# Nanobody substitutions at a loop site of a DUF3347 protein

A methionine, the first of an adjacent pair, marks the loop site that this nanobody (VHH) covers on a DUF3347 domain-containing protein from Bacteroidota. All structures, and all gains, losses and ties described here, are computed rather than measured.

Target sequence: MKTTIIIGILALVSCGVQAQHDHAQHSAATQEAAPTFKDAKLSTAYGDYLKLKDALVASKADAAKDAAAALQKSLTAVPNSKKTIEHATKIAATSDLSEQRKTFSQLSNEMKTLVTGSLSAGALYLEYCPMANNNQGAYWLSNEKQIKNPYFGDMMLRCGSVKETIQ

Starting nanobody: EVQLVESGGGLVQPGGSLRLSCAASGRTFSIYVMGWFRQAPGKGRELVASINSAGGRTYYPDSVEGRFTISRDNAKRMVYLQMNSLRAEDTAVYYCAALGPTSDENSFPYWGQGTQVTVSS

Predicted complex (target, then binder):
């Protein structure tokens, strides 16, 4: 009873817990904030790109088809997006997951070009898997450093690395 | 943590077959996605087959699809690569590799030492 109360009081005296709070806060501070775009129309298109990426991570070809159609539409308001629209259109025209992923590599390269220099705050990440696209390698964009591979999904979910921080 | 040892490499004529084996030791083999990789001289390491933890789903790049078959035996802690219709361009060191379920920025944290496959007349 006396020892339990003292332990409870010493747990409250765990002011040393602030060092652990500082570590947790420090860890959170090493991750950049979510991206904010200079142009709201590009922000909308990038949001649709992320939905497509997530559908491919989940290996959901019908969801990827629908997300690509949404991306195709939102890209019409984005300057210099003609090649990106072509790739989004191609993904939206098929339910073949392998073809969607092949085209997604090209789409991601075009999206990188559109988003580079376009942020007003925060960051996004260029990620890369050397084994994607028949071992030719492929990129994608993400708001997260954690690797969720859209070219393999659960077969090799953690295949990749962050190659560039875009700010 | 898992340790991987490959065997079964050797010299074979074009059109021939080899079966590679990968023995795993350490804990929890059955939770890993397993892959076979190869590296030819002067080239990067490339994936040639992968298999999910339960063994029900496989992946092959176009260069080997239809010729190579990956399989696993979780009870024996073994991964196999059956290689048929071998070609000179299949000449490489072949590596067994494991990818655990936990997230990190590195792809395959566990690799074997490799076994040489040489396809030559």
């Amino acid at each position: 009873m006396k020892t339990t109360i003292i332990i409870g009081i010493l747990a409250l005296v765990s002011c040393g817990v602030q060092a652990q709070h500082d570590h947790a806060q420090h860890s959170a501070a090493t991750q950049e904030a979510a991206p904010t775009f200079k142009d709201a129309k590009l922000s909308t298109a990038y949001g649709d790109y992320l939905k497509l990426k997530d559908a491919l991570v989940a290996s959901k070809a019908d969801a990827a088809k629908d997300a690509a159609a949404a991306l195709q539409k939102s890209l019409t308001a984005v300057p210099n997006s003609k090649k990106t629209i072509e790739h989004a259109t191609k993904i939206a025209a098929t339910s073949d997951l392998s073809e969607q992923r092949k085209t997604f590599s090209q789409l991601s390269n075009e999206m990188k070009t559109l988003v580079t220099g376009s942020l007003s705050a925060g960051a996004l990440y260029l990620e890369y898997c050397p084994m994607a696209n028949n071992n030719q390698g492929a990129y994608w964009l993400s708001n997260e450093k954690q690797i969720k591979n859209p070219y393999f999904g659960d077969m090799m979910l953690r295949c990749g690395s962050v190659k560039e921080t875009i700010q | 943590e898992v340790q991987l040892v490959e065997s079964g490499g050797g010299l074979v004529q074009p059109g021939g077959s080899l079966r590679l084996s990968c023995a795993a030791s350490g804990r929890t083999f059955s939770i890993y996605v397993m892959g076979w990789f190869r590296q030819a001289p002067g080239k990067g390491r490339e994936l040639v087959a992968s298999i999910n933890s339960a063994g029900g789903r496989t992946y092959y790049p176009d260069s080997v699809e239809g010729r190579f078959t990956i399989s696993r035996d979780n009870a024996k802690r073994m991964v196999y690569l059956q290689m048929n219709s071998l070609r000179a361009e299949d000449t490489a060191v072949y590596y067994c590799a494991a990818l655990g379920p936990t997230s990190d920025e590195n792809s395959f944290p566990y690799w074997g030492q490799g076994t040489q496959v040489t396809v030559s007349s």

Numbering is sequential along each chain. That methionine, target Met155, lies against binder Asn52 and Arg57. Binder Phe37, Leu47, Tyr59, Leu99 and Phe108 collectively cover target Met131, Phe152 and Met156. Each variant is built on and compared with the reference, the best design so far.

## 1. Val33→Arg/Asn52→Arg

Binder Val33 (CDR1) grazes target Asp154 and Met155, and Asn52 (CDR2) rests against Met155. The variant is predicted to underperform the reference by far. No reliable binding mode emerges, perhaps because two long cations crowd the methionine.

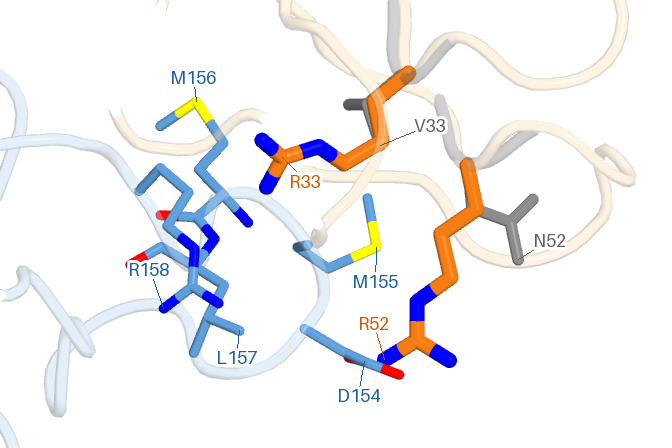
Val33→Arg/Asn52→Arg on the reference pose near target Asp154 and Met155, with old side chains gray, new ones orange and target residues blue. These views use one predicted model apiece and draw its polar contacts as dashes; the discussion ignores those that don't recur across predictions.

## 2. Val33→Ser

Here Val33, at the edge of target Asp154 and Met155, changes alone. The substitution shifts predicted binding unfavorably. The pose moves and serine keeps no steady contact, suggesting that a hydroxyl is a poor neighbor for the nonpolar methionine.

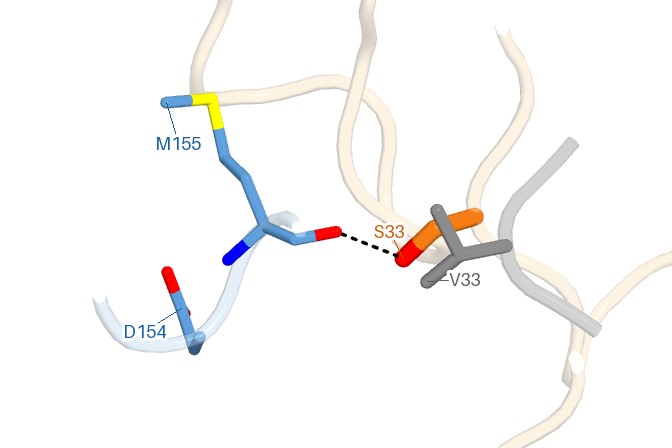
Val33→Ser with target Asp154 and Met155.

## 3. Ser50→Lys/Tyr59→Trp

In CDR2, Ser50 brushes target Met155 and Tyr59 lies against target Phe152. Engagement with the target is expected to fade sharply. The complex cannot be modelled with confidence; either a charge or a larger ring could disturb this hydrophobic patch.

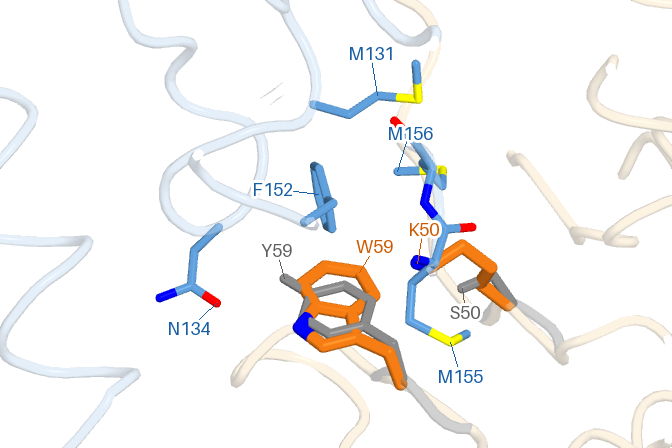
Ser50→Lys/Tyr59→Trp on the reference pose near target Phe152, Met155 and Met156.

## 4. Leu99→Phe

Leu99 in CDR3 contacts target Met156 and Arg158. The computed verdict is reduced binding. Phenylalanine reaches target Met131, Phe152 and Met156, but in a different pose, so the rigid ring may not fit where leucine does.

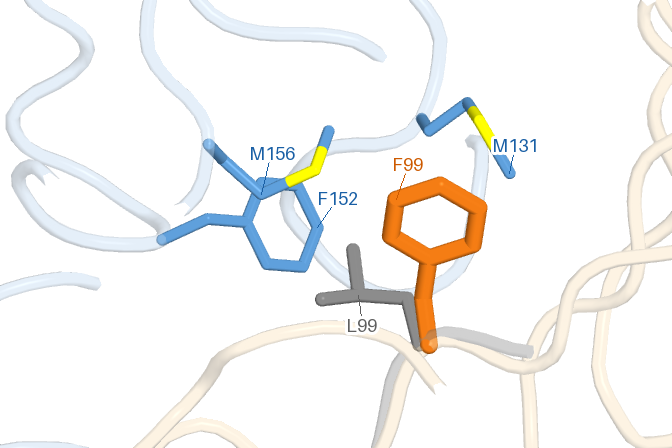
Leu99→Phe with target Met131, Phe152 and Met156, the old binder overlaid on the new pose.

## 5. Ile51→Val/Leu99→Arg

Ile51 (CDR2) skims target Met155, while Leu99 meets target Met156 and Arg158. The variant is modelled as a far worse binder than the reference. Its placement is uncertain. Arginine would bring positive charge beside Arg158, a plausible liability, although the valine may also contribute.

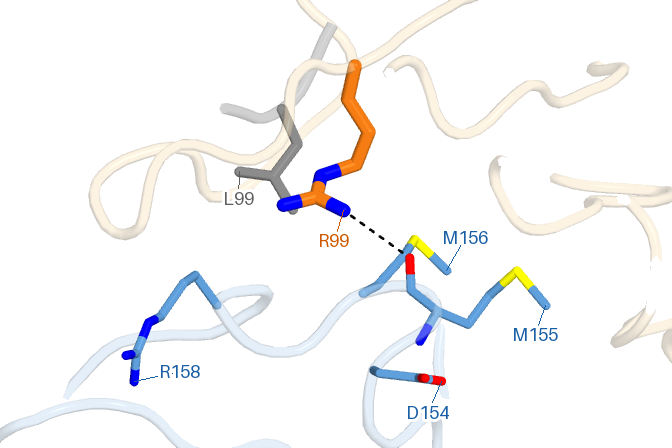
Leu99→Arg with target Met155, Met156 and Arg158.

## 6. Arg57→Tyr/Asn106→Trp

Arg57 (CDR2) forms a salt bridge with target Asp154 and leans on Met155; Asn106 (CDR3) grazes target Arg158 and Gly160. The variant is predicted to perform like the reference and is not kept.

In a different pose, Tyr57 contacts target Pro130, Met131 and Cys159 and hydrogen-bonds to the Gly160 backbone, while Trp106 meets target Ser98. These contacts may offset the lost salt bridge.

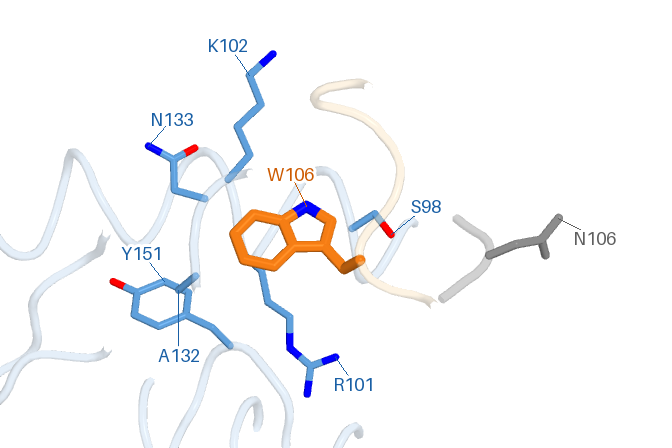
Asn106→Trp near target Ser98, Arg101 and Tyr151, the old binder overlaid on the new pose.

## 7. Glu105→Asn/Pro109→Asp

In CDR3, Glu105 lightly touches target Gly160 and Ser161, and Pro109 has no steady partner. The pair shifts predicted binding favorably and enters the reference.

With the pose adjusted, Asn105 makes backbone-to-backbone hydrogen bonds with target Arg158 and Gly160, while Asp109 has no lasting contact. Binder Asn52 gains a hydrogen bond to target Asp154, and Tyr59 reaches target Met155. The loop may settle better, but neither substitution can be credited alone.

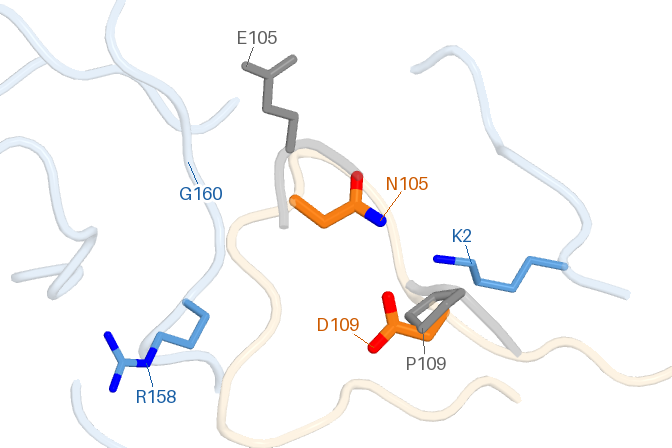
Glu105→Asn/Pro109→Asp with target Arg158 and Gly160, the old binder overlaid on the new pose.

## 8. Val33→Ala/Thr102→Ser

Val33 now sits against target Met155, and Thr102 (CDR3) brushes target Arg158. Engagement is expected to intensify, and both substitutions are carried forward.

Both new residues keep these contacts, but the pose shifts, Asn105 loses its two backbone bonds and binder Asp104 leaves target Ile147. The contacts do not explain the gain. Alanine is small and, unlike serine, nonpolar, which may suit Met155, though its effect is not isolated.

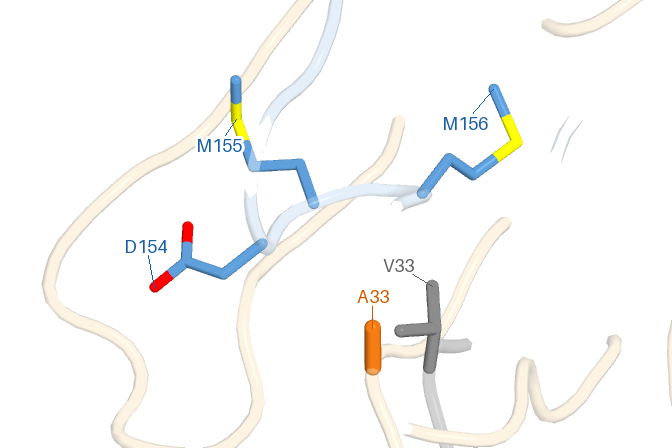
Val33→Ala with target Asp154, Met155 and Met156.

## 9. Ser50→Asp/Ser102→Gly

Ser50 borders target Phe152 and Met155, and Ser102 grazes target Arg158. The computed verdict is greatly reduced binding. No dependable pose is found. As with lysine, a charge at position 50 may be costly to bury, and glycine could also loosen CDR3.

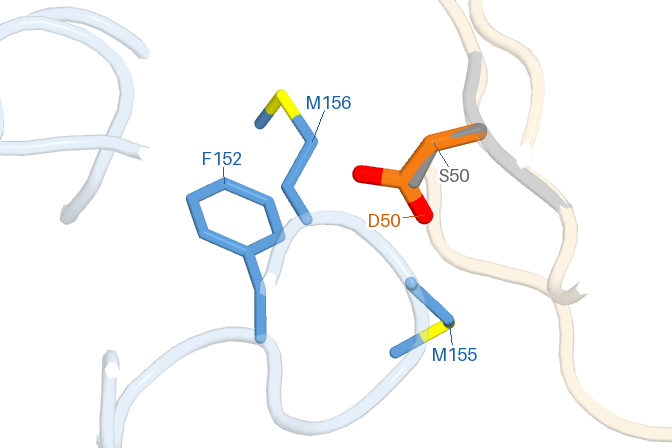
Ser50→Asp on the reference pose near target Phe152, Met155 and Met156.

## 10. Ile51→Val/Gly100→Asp

Ile51 makes marginal contact with target Met155, as Gly100 (CDR3) does with target Arg158. The variant is modelled as a far worse binder than the reference.

Both contacts stay marginal and binder Asn106 gains target Ser161, which leaves the loss unexplained. Aspartate forms no salt bridge with Arg158, and the loop may need glycine's flexibility. Ile51→Val, however, is shared with variant 5 and could contribute to both losses.

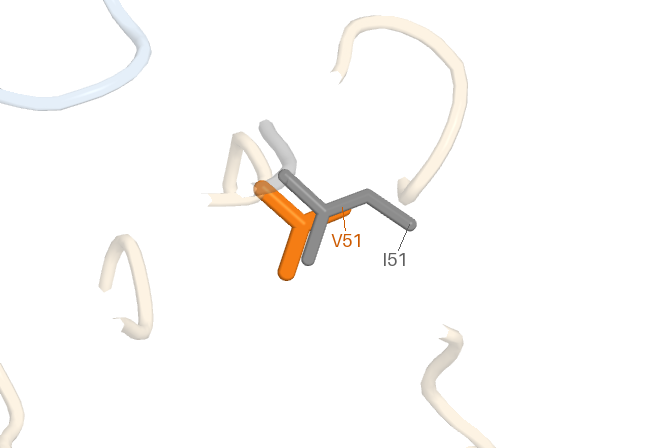
Ile51→Val, with no target residue close enough to draw.

## 11. Ser102→Arg

Ser102 lies at the fringe of target Arg158. The variant is predicted to underperform the reference by a wide margin. The pose shifts and the new arginine only brushes target Asn134, possibly because of its bulk or repulsion from Arg158.

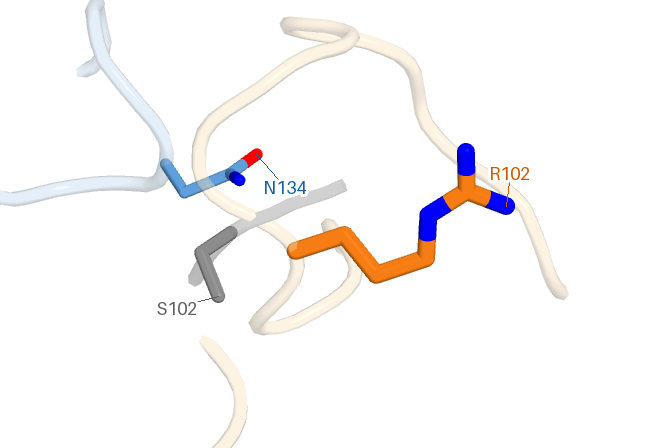
Ser102→Arg with target Asn134, the old binder overlaid on the new pose.

## 12. Leu99→Arg/Ser103→Asp

Leu99 rests on target Met156, and Ser103 (CDR3) skims target Arg158. The pair shifts predicted binding very unfavorably. As in variant 5, no trustworthy pose results, which suggests, without isolating the cause, that arginine is a poor replacement for this nonpolar contact.

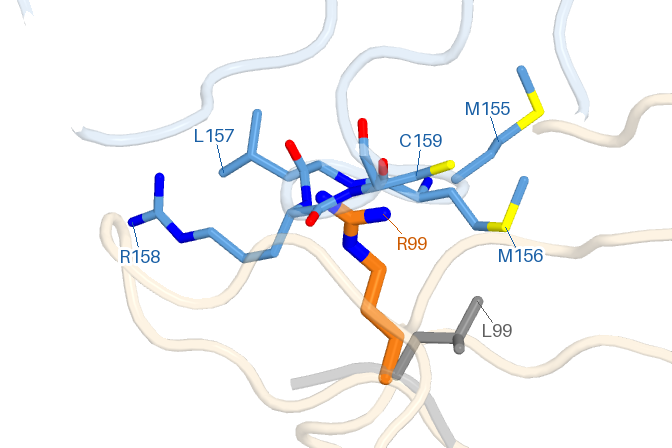
Leu99→Arg on the reference pose near target Met156, Leu157 and Arg158.

## 13. Phe108→Gln

Phe108 in CDR3 contacts target Met156. Engagement is expected to intensify, and the variant becomes the reference.

Glutamine has no steady partner, but the pose shifts so that binder Phe37 reaches target Met156 and Ser50 closes on target Met155. Removing the ring may let the methionine pair seat more snugly.

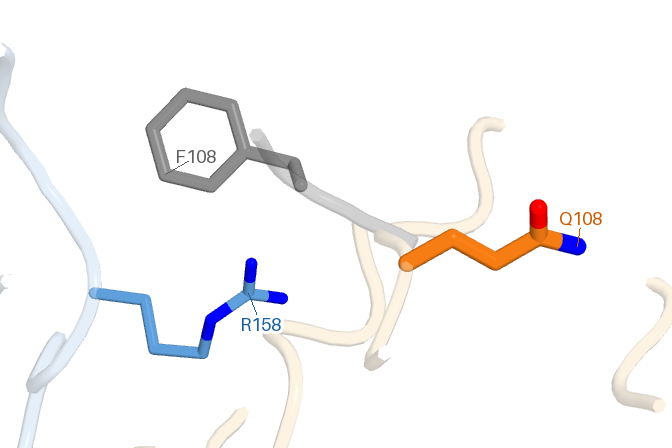
Phe108→Gln with target Arg158, the old binder overlaid on the new pose.

## 14. Arg57→His/Ser103→Ala

Arg57 pairs with target Asp154 and contacts target Ser59 and Met155; Ser103 now has no steady partner. The computed verdict is greatly reduced binding. The binding mode becomes uncertain. Shorter and mostly neutral, histidine probably loses the salt bridge without the compensation seen in variant 6, though the alanine may also matter.

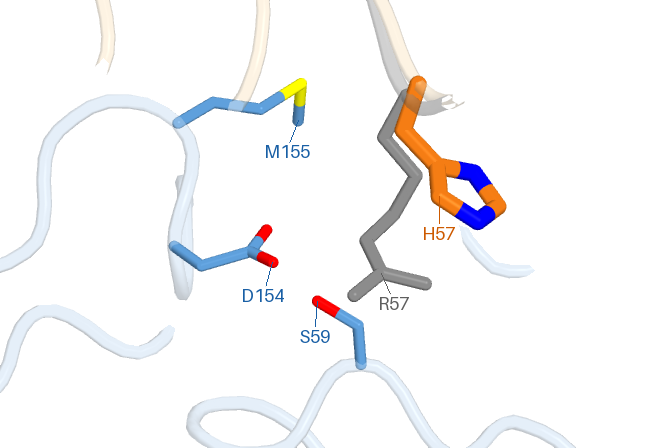
Arg57→His on the reference pose near target Ser59, Asp154 and Met155.

## 15. Tyr59→Leu/Ser103→Pro

Tyr59 spans target Phe152 and Met155, while Ser103 makes no lasting contact. The variant is modelled as a worse binder than the reference.

Leucine retains only Phe152. In the shifted pose, Pro103 meets target Gln146, Lys148 and Leu157, binder Arg45 reaches target Met131, and Ser50 hydrogen-bonds to the Met155 backbone. These gains apparently fail to offset the losses, which include Asn52 releasing target Asp154 and Arg57 leaving target Ser59.

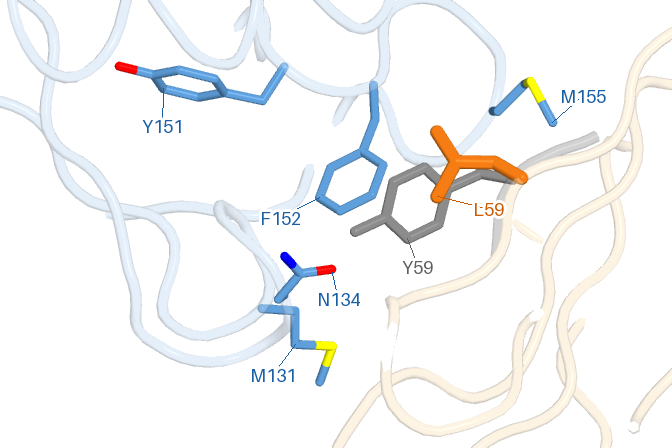
Tyr59→Leu with target Phe152 and Met155.

## What the predictions favor

The best design is variant 13, carrying Val33→Ala/Thr102→Ser/Glu105→Asn/Phe108→Gln/Pro109→Asp. Its interface is modelled with confidence, and it is predicted to bind far better than the starting nanobody.

Final nanobody: EVQLVESGGGLVQPGGSLRLSCAASGRTFSIYAMGWFRQAPGKGRELVASINSAGGRTYYPDSVEGRFTISRDNAKRMVYLQMNSLRAEDTAVYYCAALGPSSDNNSQDYWGQGTQVTVSS

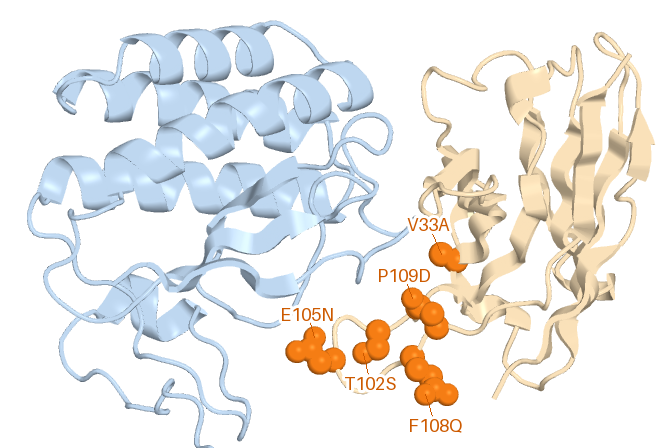
The final complex, with the target pale blue, the binder pale orange and substituted side chains as orange spheres.

The predictions favor close, uncrowded coverage of target Met131, Phe152, Met155 and Met156. Binder Phe37, Leu47, Tyr59 and Leu99 supply the hydrophobic surface, with small, uncharged Ala33 and Ser50 beside Met155. At position 108, glutamine is preferred to phenylalanine.

Polar contacts surround this patch. Binder Asn52 and Arg57 hold target Asp154, while Ser102, Asp104 and Asn105 make backbone hydrogen bonds to target Arg158. In the framework, which is not varied, Asp62 bonds to target Asn134, and Glu46 and Leu47 meet target Asn135.

Serine at 33, phenylalanine at 99 and arginine at 102 are each disfavored alone. Paired substitutions argue more tentatively against charges at 33, 50, 52, 99 and 100, against histidine at 57, and against replacing Ile51 or Tyr59.